Interviewer: What chemical problem does this site pose?

Designer: The target, dynein light chain Tctex-type 1 from Spirurina, presents two helices and a loop where greasy side chains lie among polar amides. Our nanobody has to cover the former without burying the latter unpartnered. The structures, and every verdict on whether binding rises, falls or holds, are computed rather than measured.

Interviewer: Here are the sequences, each numbered sequentially along its chain.

Target: MMSDTYPVENSASHLVPLSQEVQTISKEALDNIIGNSPYWHVTTNQWSQQAVETITTNLVKLNKPYKYIVTCVIMQTNTGAGLSVSSTCYWDKATDLSFTVRWENKAVVTIVNVFAVAI

Starting nanobody: QVQLVESGGGSVQAGGSLRLSCVASGDTSNIDVAGWFRQAPGKEREGVAALEVQTGTTYYADSVKGRFTVSLDNAKNTVYLQMNSLKPEDTALYYCAAQVLTRDSDGSPKTKFYWGQGTQVTVSA

Here is the predicted structure of the unmutated complex.
């Protein structure tokens, strides 16, 4: 197999839907920020702040005509508590979008919500 | 890479005291949080005490507040856990832990978590 990277095939990245970009950006940020870390109460606030800042910065780099609102909820796993997270918006349904990304390791579950509001 | 080496564990009667030490070596300049976890038999590993290196802010599990004190000696790269008024429920393997925070070339944060080998603390009724 020629490890042709498909430089022309990389043009397919221009066709990637925003939902996939949000998922990729969010999961990569959480992998780097939380990774396989244990739950540590002192660090979870730091992680959530770093996550929303990193995800927002990388979404802006896409150069799409959106304002972004990003939230991050981190909860310890295996406490017996359930977690339910919902979000909605009442704006222009034709142009404005929302996405939810679930991420977890053995110690925490993390929910990222991204709202993309058309400029 | 960061290496963490604990010492100071042992056996003590209820009401007694122990002081744990953890020496950090390697690339210690980027440690931003250091502290202690413990794991009792049959239980999940839990955070006990933590210290933010830059601010000196400390955090404690509710079960140890007022009895345990975490501290840092930057000159010796050593994190301590002073454990007073020990109870049988404090019996556990105690681990030193550190979070290292770095940033890559585009400013993105990366963290890495390091563990010591653990030191046993046993508190007799």
């Amino acid at each position: 197999m020629m490890s042709d990277t498909y430089p022309v095939e990389n043009s397919a990245s221009h066709l990637v839907p925003l939902s996939q970009e949000v998922q990729t950006i969010s999961k990569e940020a959480l992998d780097n920020i939380i990774g396989n870390s244990p739950y540590w109460h002192v660090t979870t606030n730091q992680w959530s702040q770093q996550a929303v800042e990193t995800i927002t910065t990388n979404l802006v780099k896409l150069n799409k005509p959106y304002k972004y609102i990003v939230t991050c909820v981190i909860m310890q796993t295996n406490t017996g508590a359930g977690l339910s997270v919902s979000s909605t918006c009442y704006w222009d349904k034709a142009t404005d979008l929302s996405f939810t990304v679930r991420w977890e390791n053995k110690a925490v579950v993390t929910i990222v919500n991204v709202f993309a509001v058309a400029i | 890479q960061v290496q963490l080496v604990e010492s100071g564990g042992g056996s003590v009667q209820a009401g007694g005291s122990l002081r744990l030490s953890c020496v950090a070596s390697g690339d210690t300049s980027n440690i931003d949080v250091a502290g202690w976890f413990r794991q009792a038999p049959g239980k999940e590993r839990e955070g006990v005490a933590a210290l933010e290196v830059q601010t000196g802010t400390t955090y404690y599990a509710d079960s140890v507040k007022g009895r345990f004190t975490v501290s840092l000696d930057n000159a010796k790269n050593t994190v301590y856990l002073q454990m007073n008024s020990l109870k049988p429920e404090d019996t556990a393997l105690y681990y030193c832990a550190a979070q290292v925070l770095t940033r890559d070339s585009d400013g993105s944060p990366k963290t890495k978590f390091y563990w010591g080998q653990g030191t046993q603390v046993t508190v007799s009724a």

How does mutating the nanobody with E52Y/A97H/P109R change affinity?

Designer: It probably lowers it sharply. Originally, E52 in CDR2 rests against target V42, while in CDR3, A97 grazes target W40 and P109 lies on target I33 and Q50. The variant has no reliable pose, so I can't single out a culprit.

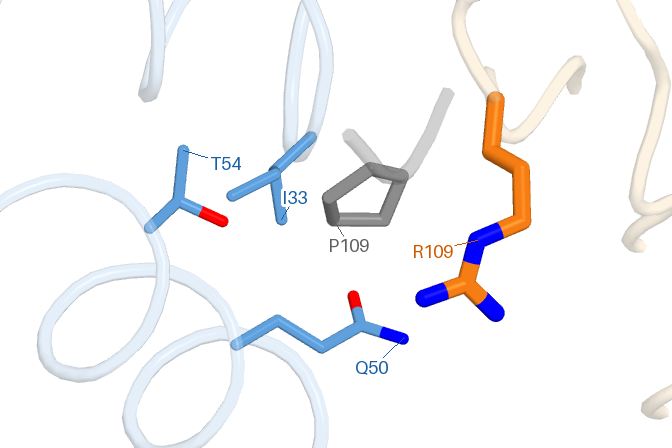
P109R laid onto the earlier pose near target I33, Q50 and T54, with the old side chain gray, the new orange and the target blue. Only one of the repeated predictions is pictured each time, with dashes for its possible hydrogen bonds; the discussion ignores those that don't recur across predictions.

Interviewer: What's G35K, in CDR1, likely to do to binding?

Designer: Likely diminish it greatly, with no convincing pose. The glycine just brushes target W40, and I infer there is little room there for a long, charged side chain.

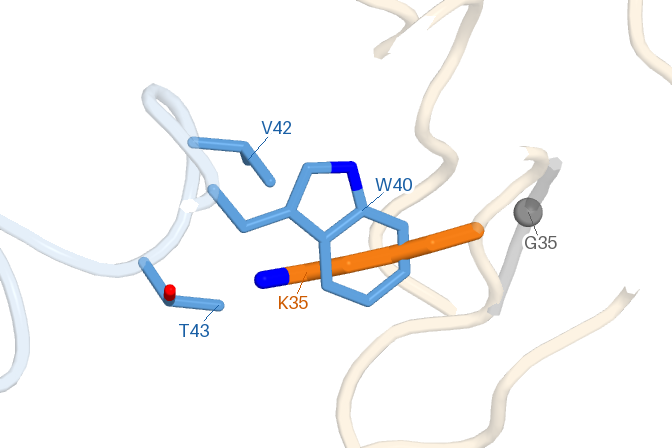
G35K laid onto the earlier pose near target W40, V42 and T43.

Interviewer: Is V33L, also in CDR1, tolerated?

Designer: No, predicted affinity falls steeply. Valine touches target W40, V42 and T43; leucine here keeps only W40. Binder A50 and E52 also lose target V42, and binder Q99 loses its hydrogen bond to target W47. One extra carbon seems to unsettle the neighbors in this design.

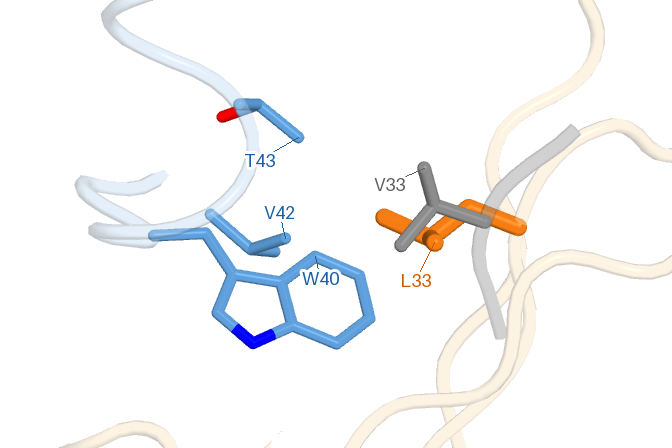
V33L beside target W40, V42 and T43.

Interviewer: Would V33A/L101W/P109Y count as affinity maturation?

Designer: No, it is predicted to erode affinity badly. It trims the side chain on target W40, V42 and T43 and adds two large CDR3 rings near target Q50, which L101 only skimmed. Without a dependable pose, I can't separate those effects.

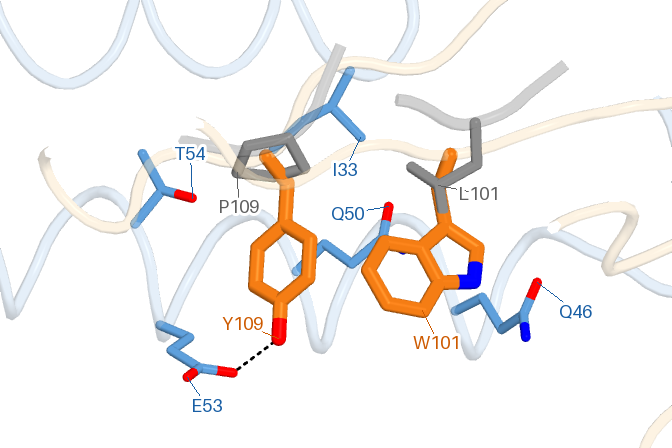
P109Y and L101W near target I33, Q46, Q50, E53 and T54.

Interviewer: Would you keep T111D or drop it?

Designer: Drop it; modelled binding suffers heavily and no clear pose emerges. T111 in CDR3 pairs backbone to backbone with target N32, lies against target I33 and hydrogen-bonds to that residue's backbone. A carboxylate is plausibly a poor partner for a backbone carbonyl and a greasy side chain.

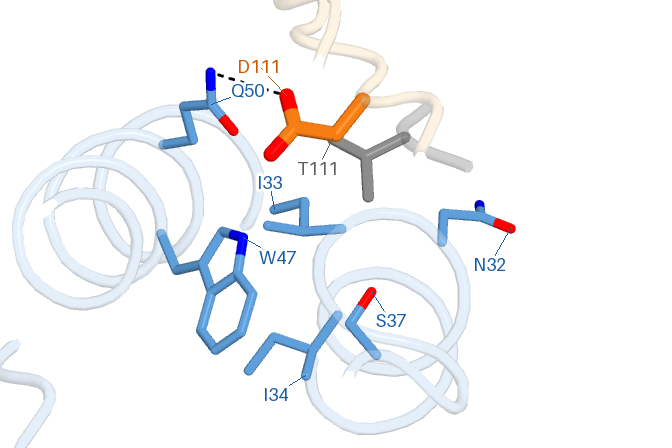
T111D near target N32, I33, W47 and Q50.

Interviewer: How does S108N change affinity?

Designer: It probably raises it, and this becomes the running best. The CDR3 serine hardly reaches target T54. Asparagine settles against it and hydrogen-bonds to target N58, so the longer polar side chain appears to bridge a gap to the helix.

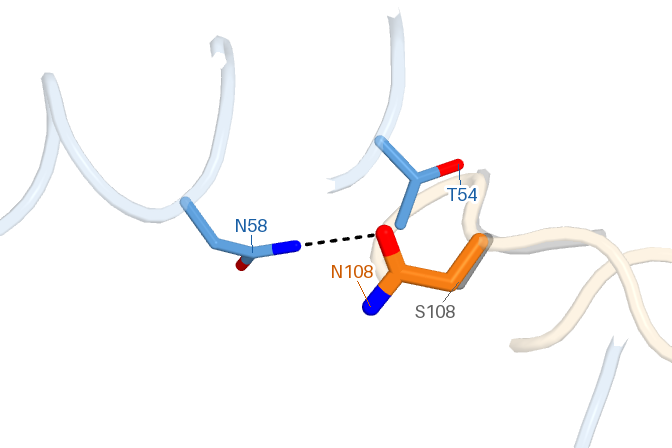
S108N beside target T54 and N58.

Interviewer: On that background, what's D32I/E52Y/N108L likely to do?

Designer: Likely weaken binding severely, leaving no trustworthy pose. Isoleucine and leucine can't make the hydrogen bonds from binder D32 to target Q46 and from binder N108 to target N58, and tyrosine adds bulk by target V42. Any of these could contribute.

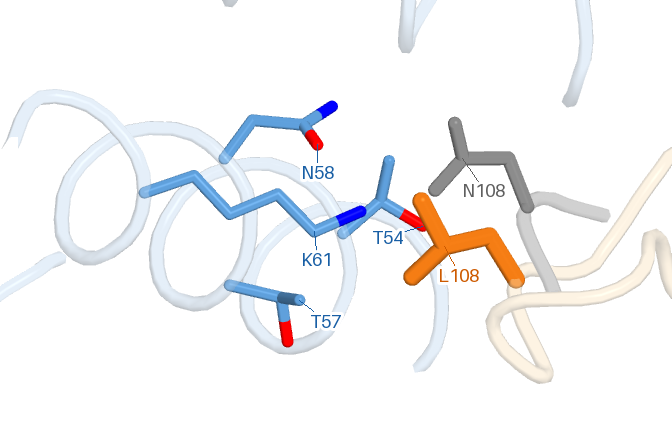
N108L near target T54, T57, N58 and K61.

Interviewer: Is D32N/D106S/T111N tolerated?

Designer: Yes, and predicted affinity even improves greatly, so all three mutations join S108N in the running best. N111 keeps threonine's contacts and adds a hydrogen bond to target Q50. Binder residue 32, in CDR1, loses its bond to target Q46, while CDR3 residue 106 grazes target K61 before and after. The new bond is an attractive explanation, but two negative charges also disappear, and no mutation is isolated.

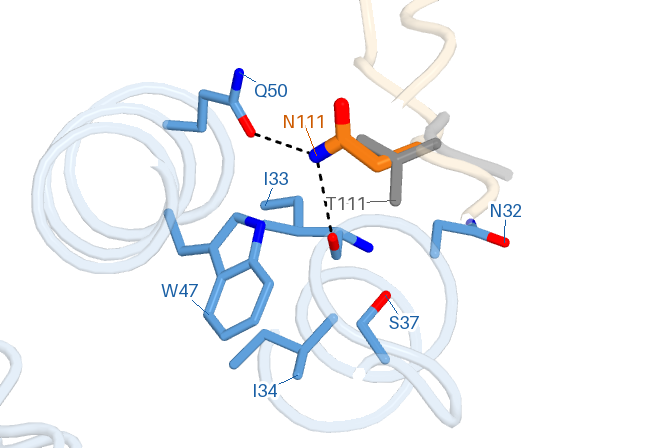
T111N beside target N32, I33, W47 and Q50.

Interviewer: Would E52N/A97F/P109Y mature affinity further?

Designer: No, computed affinity drops a long way. F97 touches target W40, as alanine does in the running best, and Y109 trades target T54 for a hydrogen bond to target E53. But N52 leaves target V42, and binder V33 loses all three of its partners. The gains apparently can't pay for uncovering that hydrophobic patch.

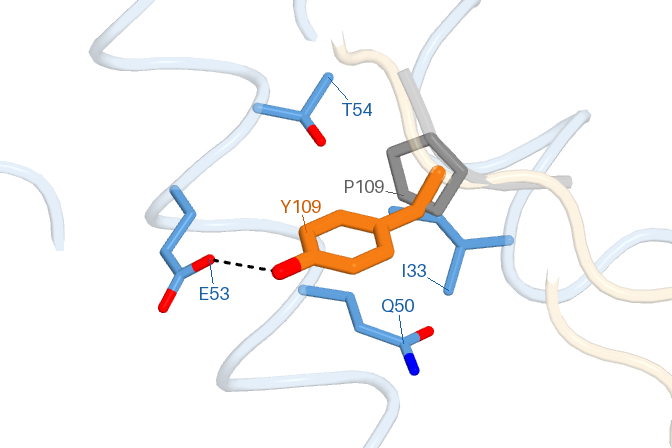
P109Y beside target I33, Q50, E53 and T54.

Interviewer: Keep or drop A34I/Q99N/N111Q?

Designer: Drop it; predicted binding is much weaker. CDR1 residue 34 only brushes target W40 either way. The shorter N99 loses the hydrogen bonds to target Q46 and W47, and the longer Q111 keeps target N32 and Q50 but loses I33. Binder N32 and E52 pick up target Q46, though E52 leaves V42. Amide length seems to matter, but the blame can't be divided.

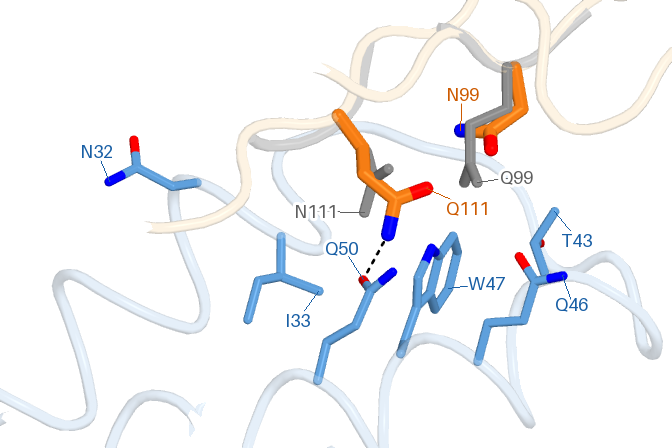
N111Q and Q99N near target N32, I33, Q46, W47 and Q50.

Interviewer: How does E52I alone change affinity?

Designer: It probably leaves it about unchanged, so the running best keeps glutamate. Both side chains lie against target V42, suggesting that the charge is dispensable. Binder V33 loses its own V42 contact, which may offset any benefit from a greasier residue.

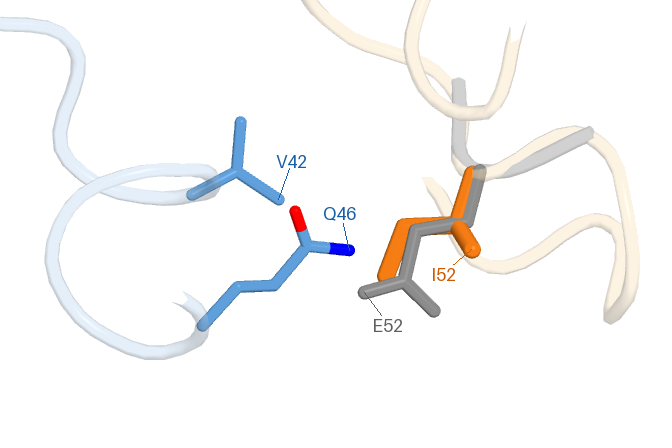
E52I near target V42 and Q46.

Interviewer: What's T28I likely to do to binding?

Designer: Likely nothing much, and it isn't carried forward. Neither threonine nor isoleucine makes lasting contact with the target from this CDR1 position.

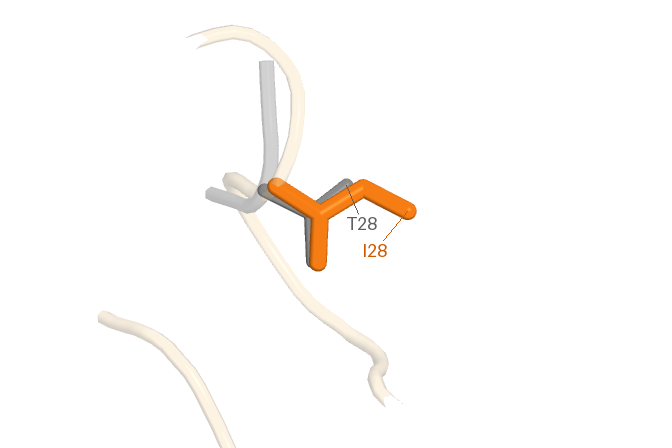
T28I, with no target residue close enough to draw.

Interviewer: Is N111S tolerated?

Designer: No, much of the predicted affinity is lost. Serine keeps the backbone pairing with target N32 and still touches target I33, but gives up the hydrogen bonds to target Q50 and the I33 backbone. Binder Q99 also lets go of target W47. Serine looks too short to bridge the two helices.

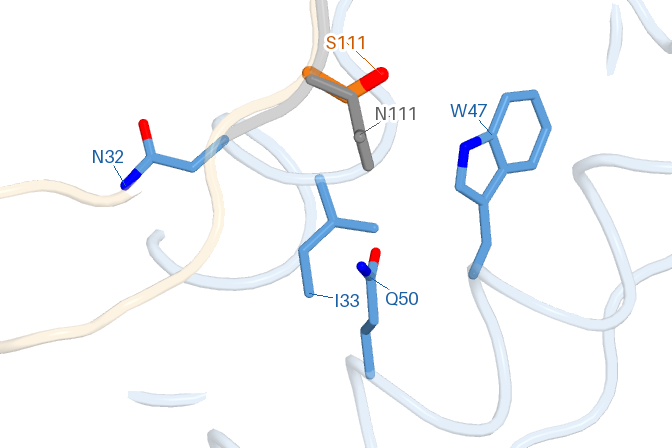
N111S beside target N32, I33, W47 and Q50.

Interviewer: Would Q99L be an affinity-maturing change?

Designer: No, it erodes modelled affinity. Leucine still lies on target T43 but can't make glutamine's hydrogen bonds to target Q46 and W47. Binder N32 gains a bond to Q46, apparently without making up the loss, so this CDR3 position seems to need more than bulk.

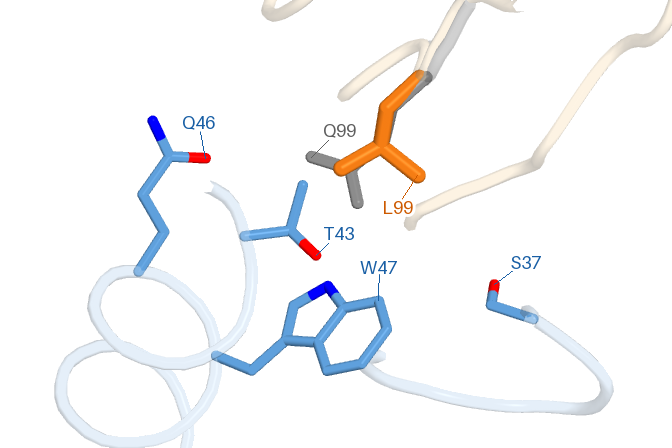
Q99L beside target T43, Q46 and W47.

Interviewer: Would you keep F113P?

Designer: I'd drop it; predicted binding suffers. The CDR3 phenylalanine spans target S37, P38 and W40, whereas proline reaches only S37. A broad aromatic face presumably suits the target's proline and tryptophan rings.

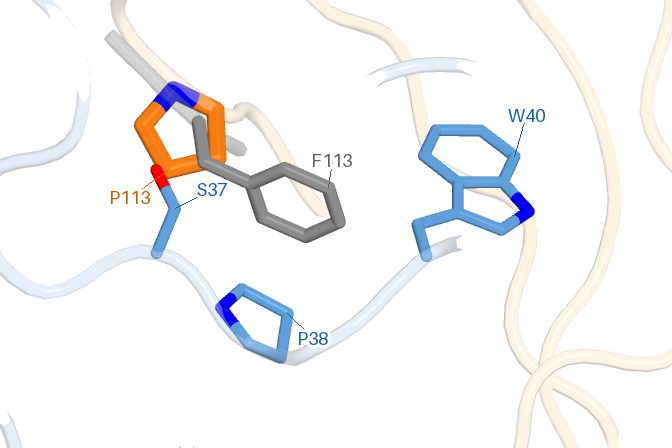
F113P beside target S37, P38 and W40.

Interviewer: How does V33L/E52M/F113I change affinity?

Designer: It probably lowers it. This time L33 keeps all of valine's partners, so leucine can fit in some settings. However, M52 leaves target V42 and merely skims Q46, I113 loses target P38, and binder Q99 comes off target T43. The cost may be spread over these losses.

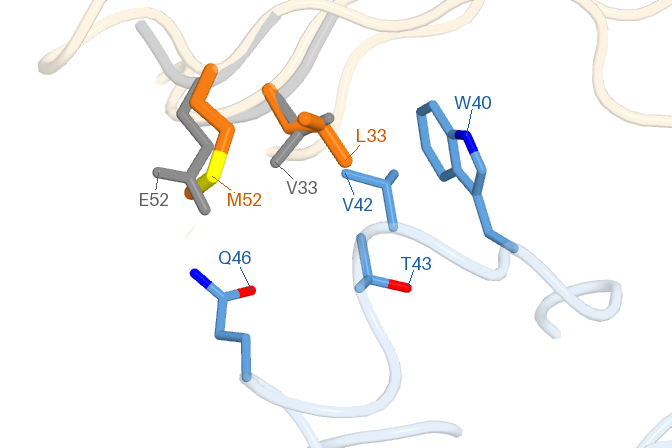
V33L and E52M near target W40, V42, T43 and Q46.

Interviewer: What's N111D likely to do?

Designer: Likely diminish binding greatly. Aspartate keeps the bonds to target N32 and Q50 but loses both contacts with target I33. Binder A97 and Q99 lose target W40 and W47 respectively, though binder N32 gains target Q46. Aspartate has asparagine's shape without its NH2, so I infer that the I33 backbone needs a donor, which threonine also supplied.

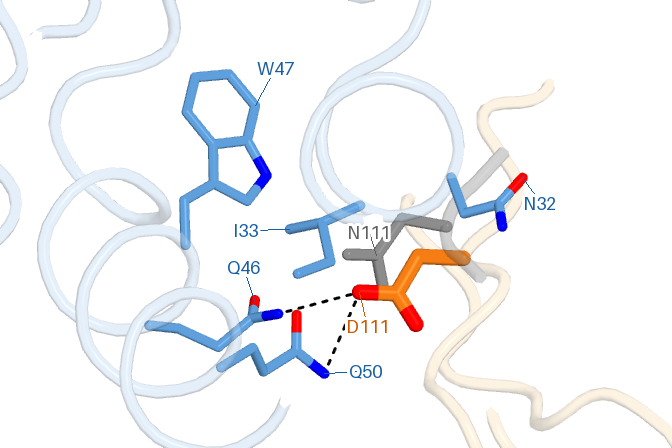
N111D beside target N32, I33, W47 and Q50.

Interviewer: Is G35L/N108I/N111S tolerated?

Designer: No, predicted affinity collapses, and no pose is credible. It puts bulk beside target W40, removes the amide that bonds to target N58, and repeats N111S, which is already costly alone.

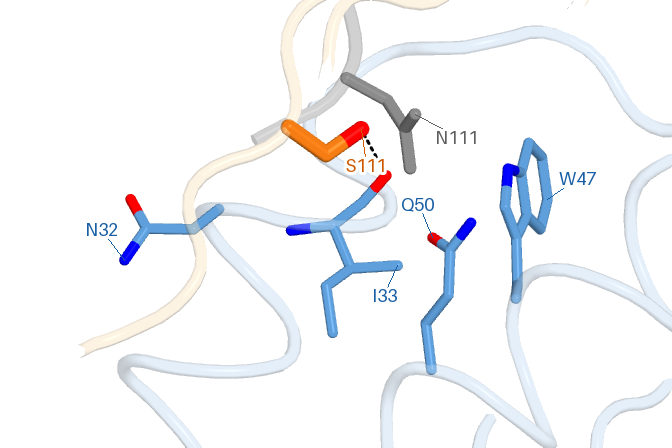
N111S near target N32, I33, W47 and Q50.

Interviewer: Which design is best overall?

Designer: The one carrying D32N/D106S/S108N/T111N. It has a confidently modelled interface and is predicted to bind far better than the start.

Final nanobody: QVQLVESGGGSVQAGGSLRLSCVASGDTSNINVAGWFRQAPGKEREGVAALEVQTGTTYYADSVKGRFTVSLDNAKNTVYLQMNSLKPEDTALYYCAAQVLTRDSSGNPKNKFYWGQGTQVTVSA

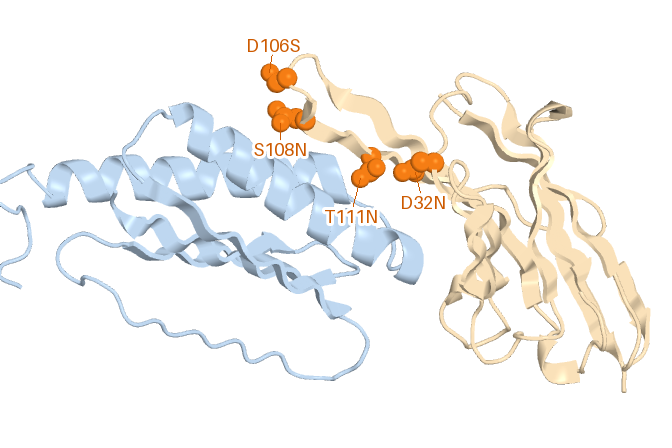
The final complex, with the target pale blue, the binder pale orange and the side chains that differ from the start as orange spheres.

Interviewer: So what does this target want from a binder?

Designer: The predictions favor close hydrophobic cover over target P38, W40 and V42. Binder V33 and an aromatic F113 supply it, supported by A50, Y59 and A97 and by framework F37 and W115. At binder position 52, glutamate and isoleucine both serve, and both touch target V42.

Along the helices, they favor neutral amides of matching length: binder Q99 for target Q46 and W47, N108 for target N58, and N111 for target Q50 and the I33 backbone. Binder P109 rests between those asparagines, against the target's helices.

They disfavor aspartate or serine at binder position 111, leucine at 99, proline at 113 and lysine in place of G35. Enlarging V33 is risky, as is gaining a peripheral hydrogen bond while uncovering the hydrophobic patch.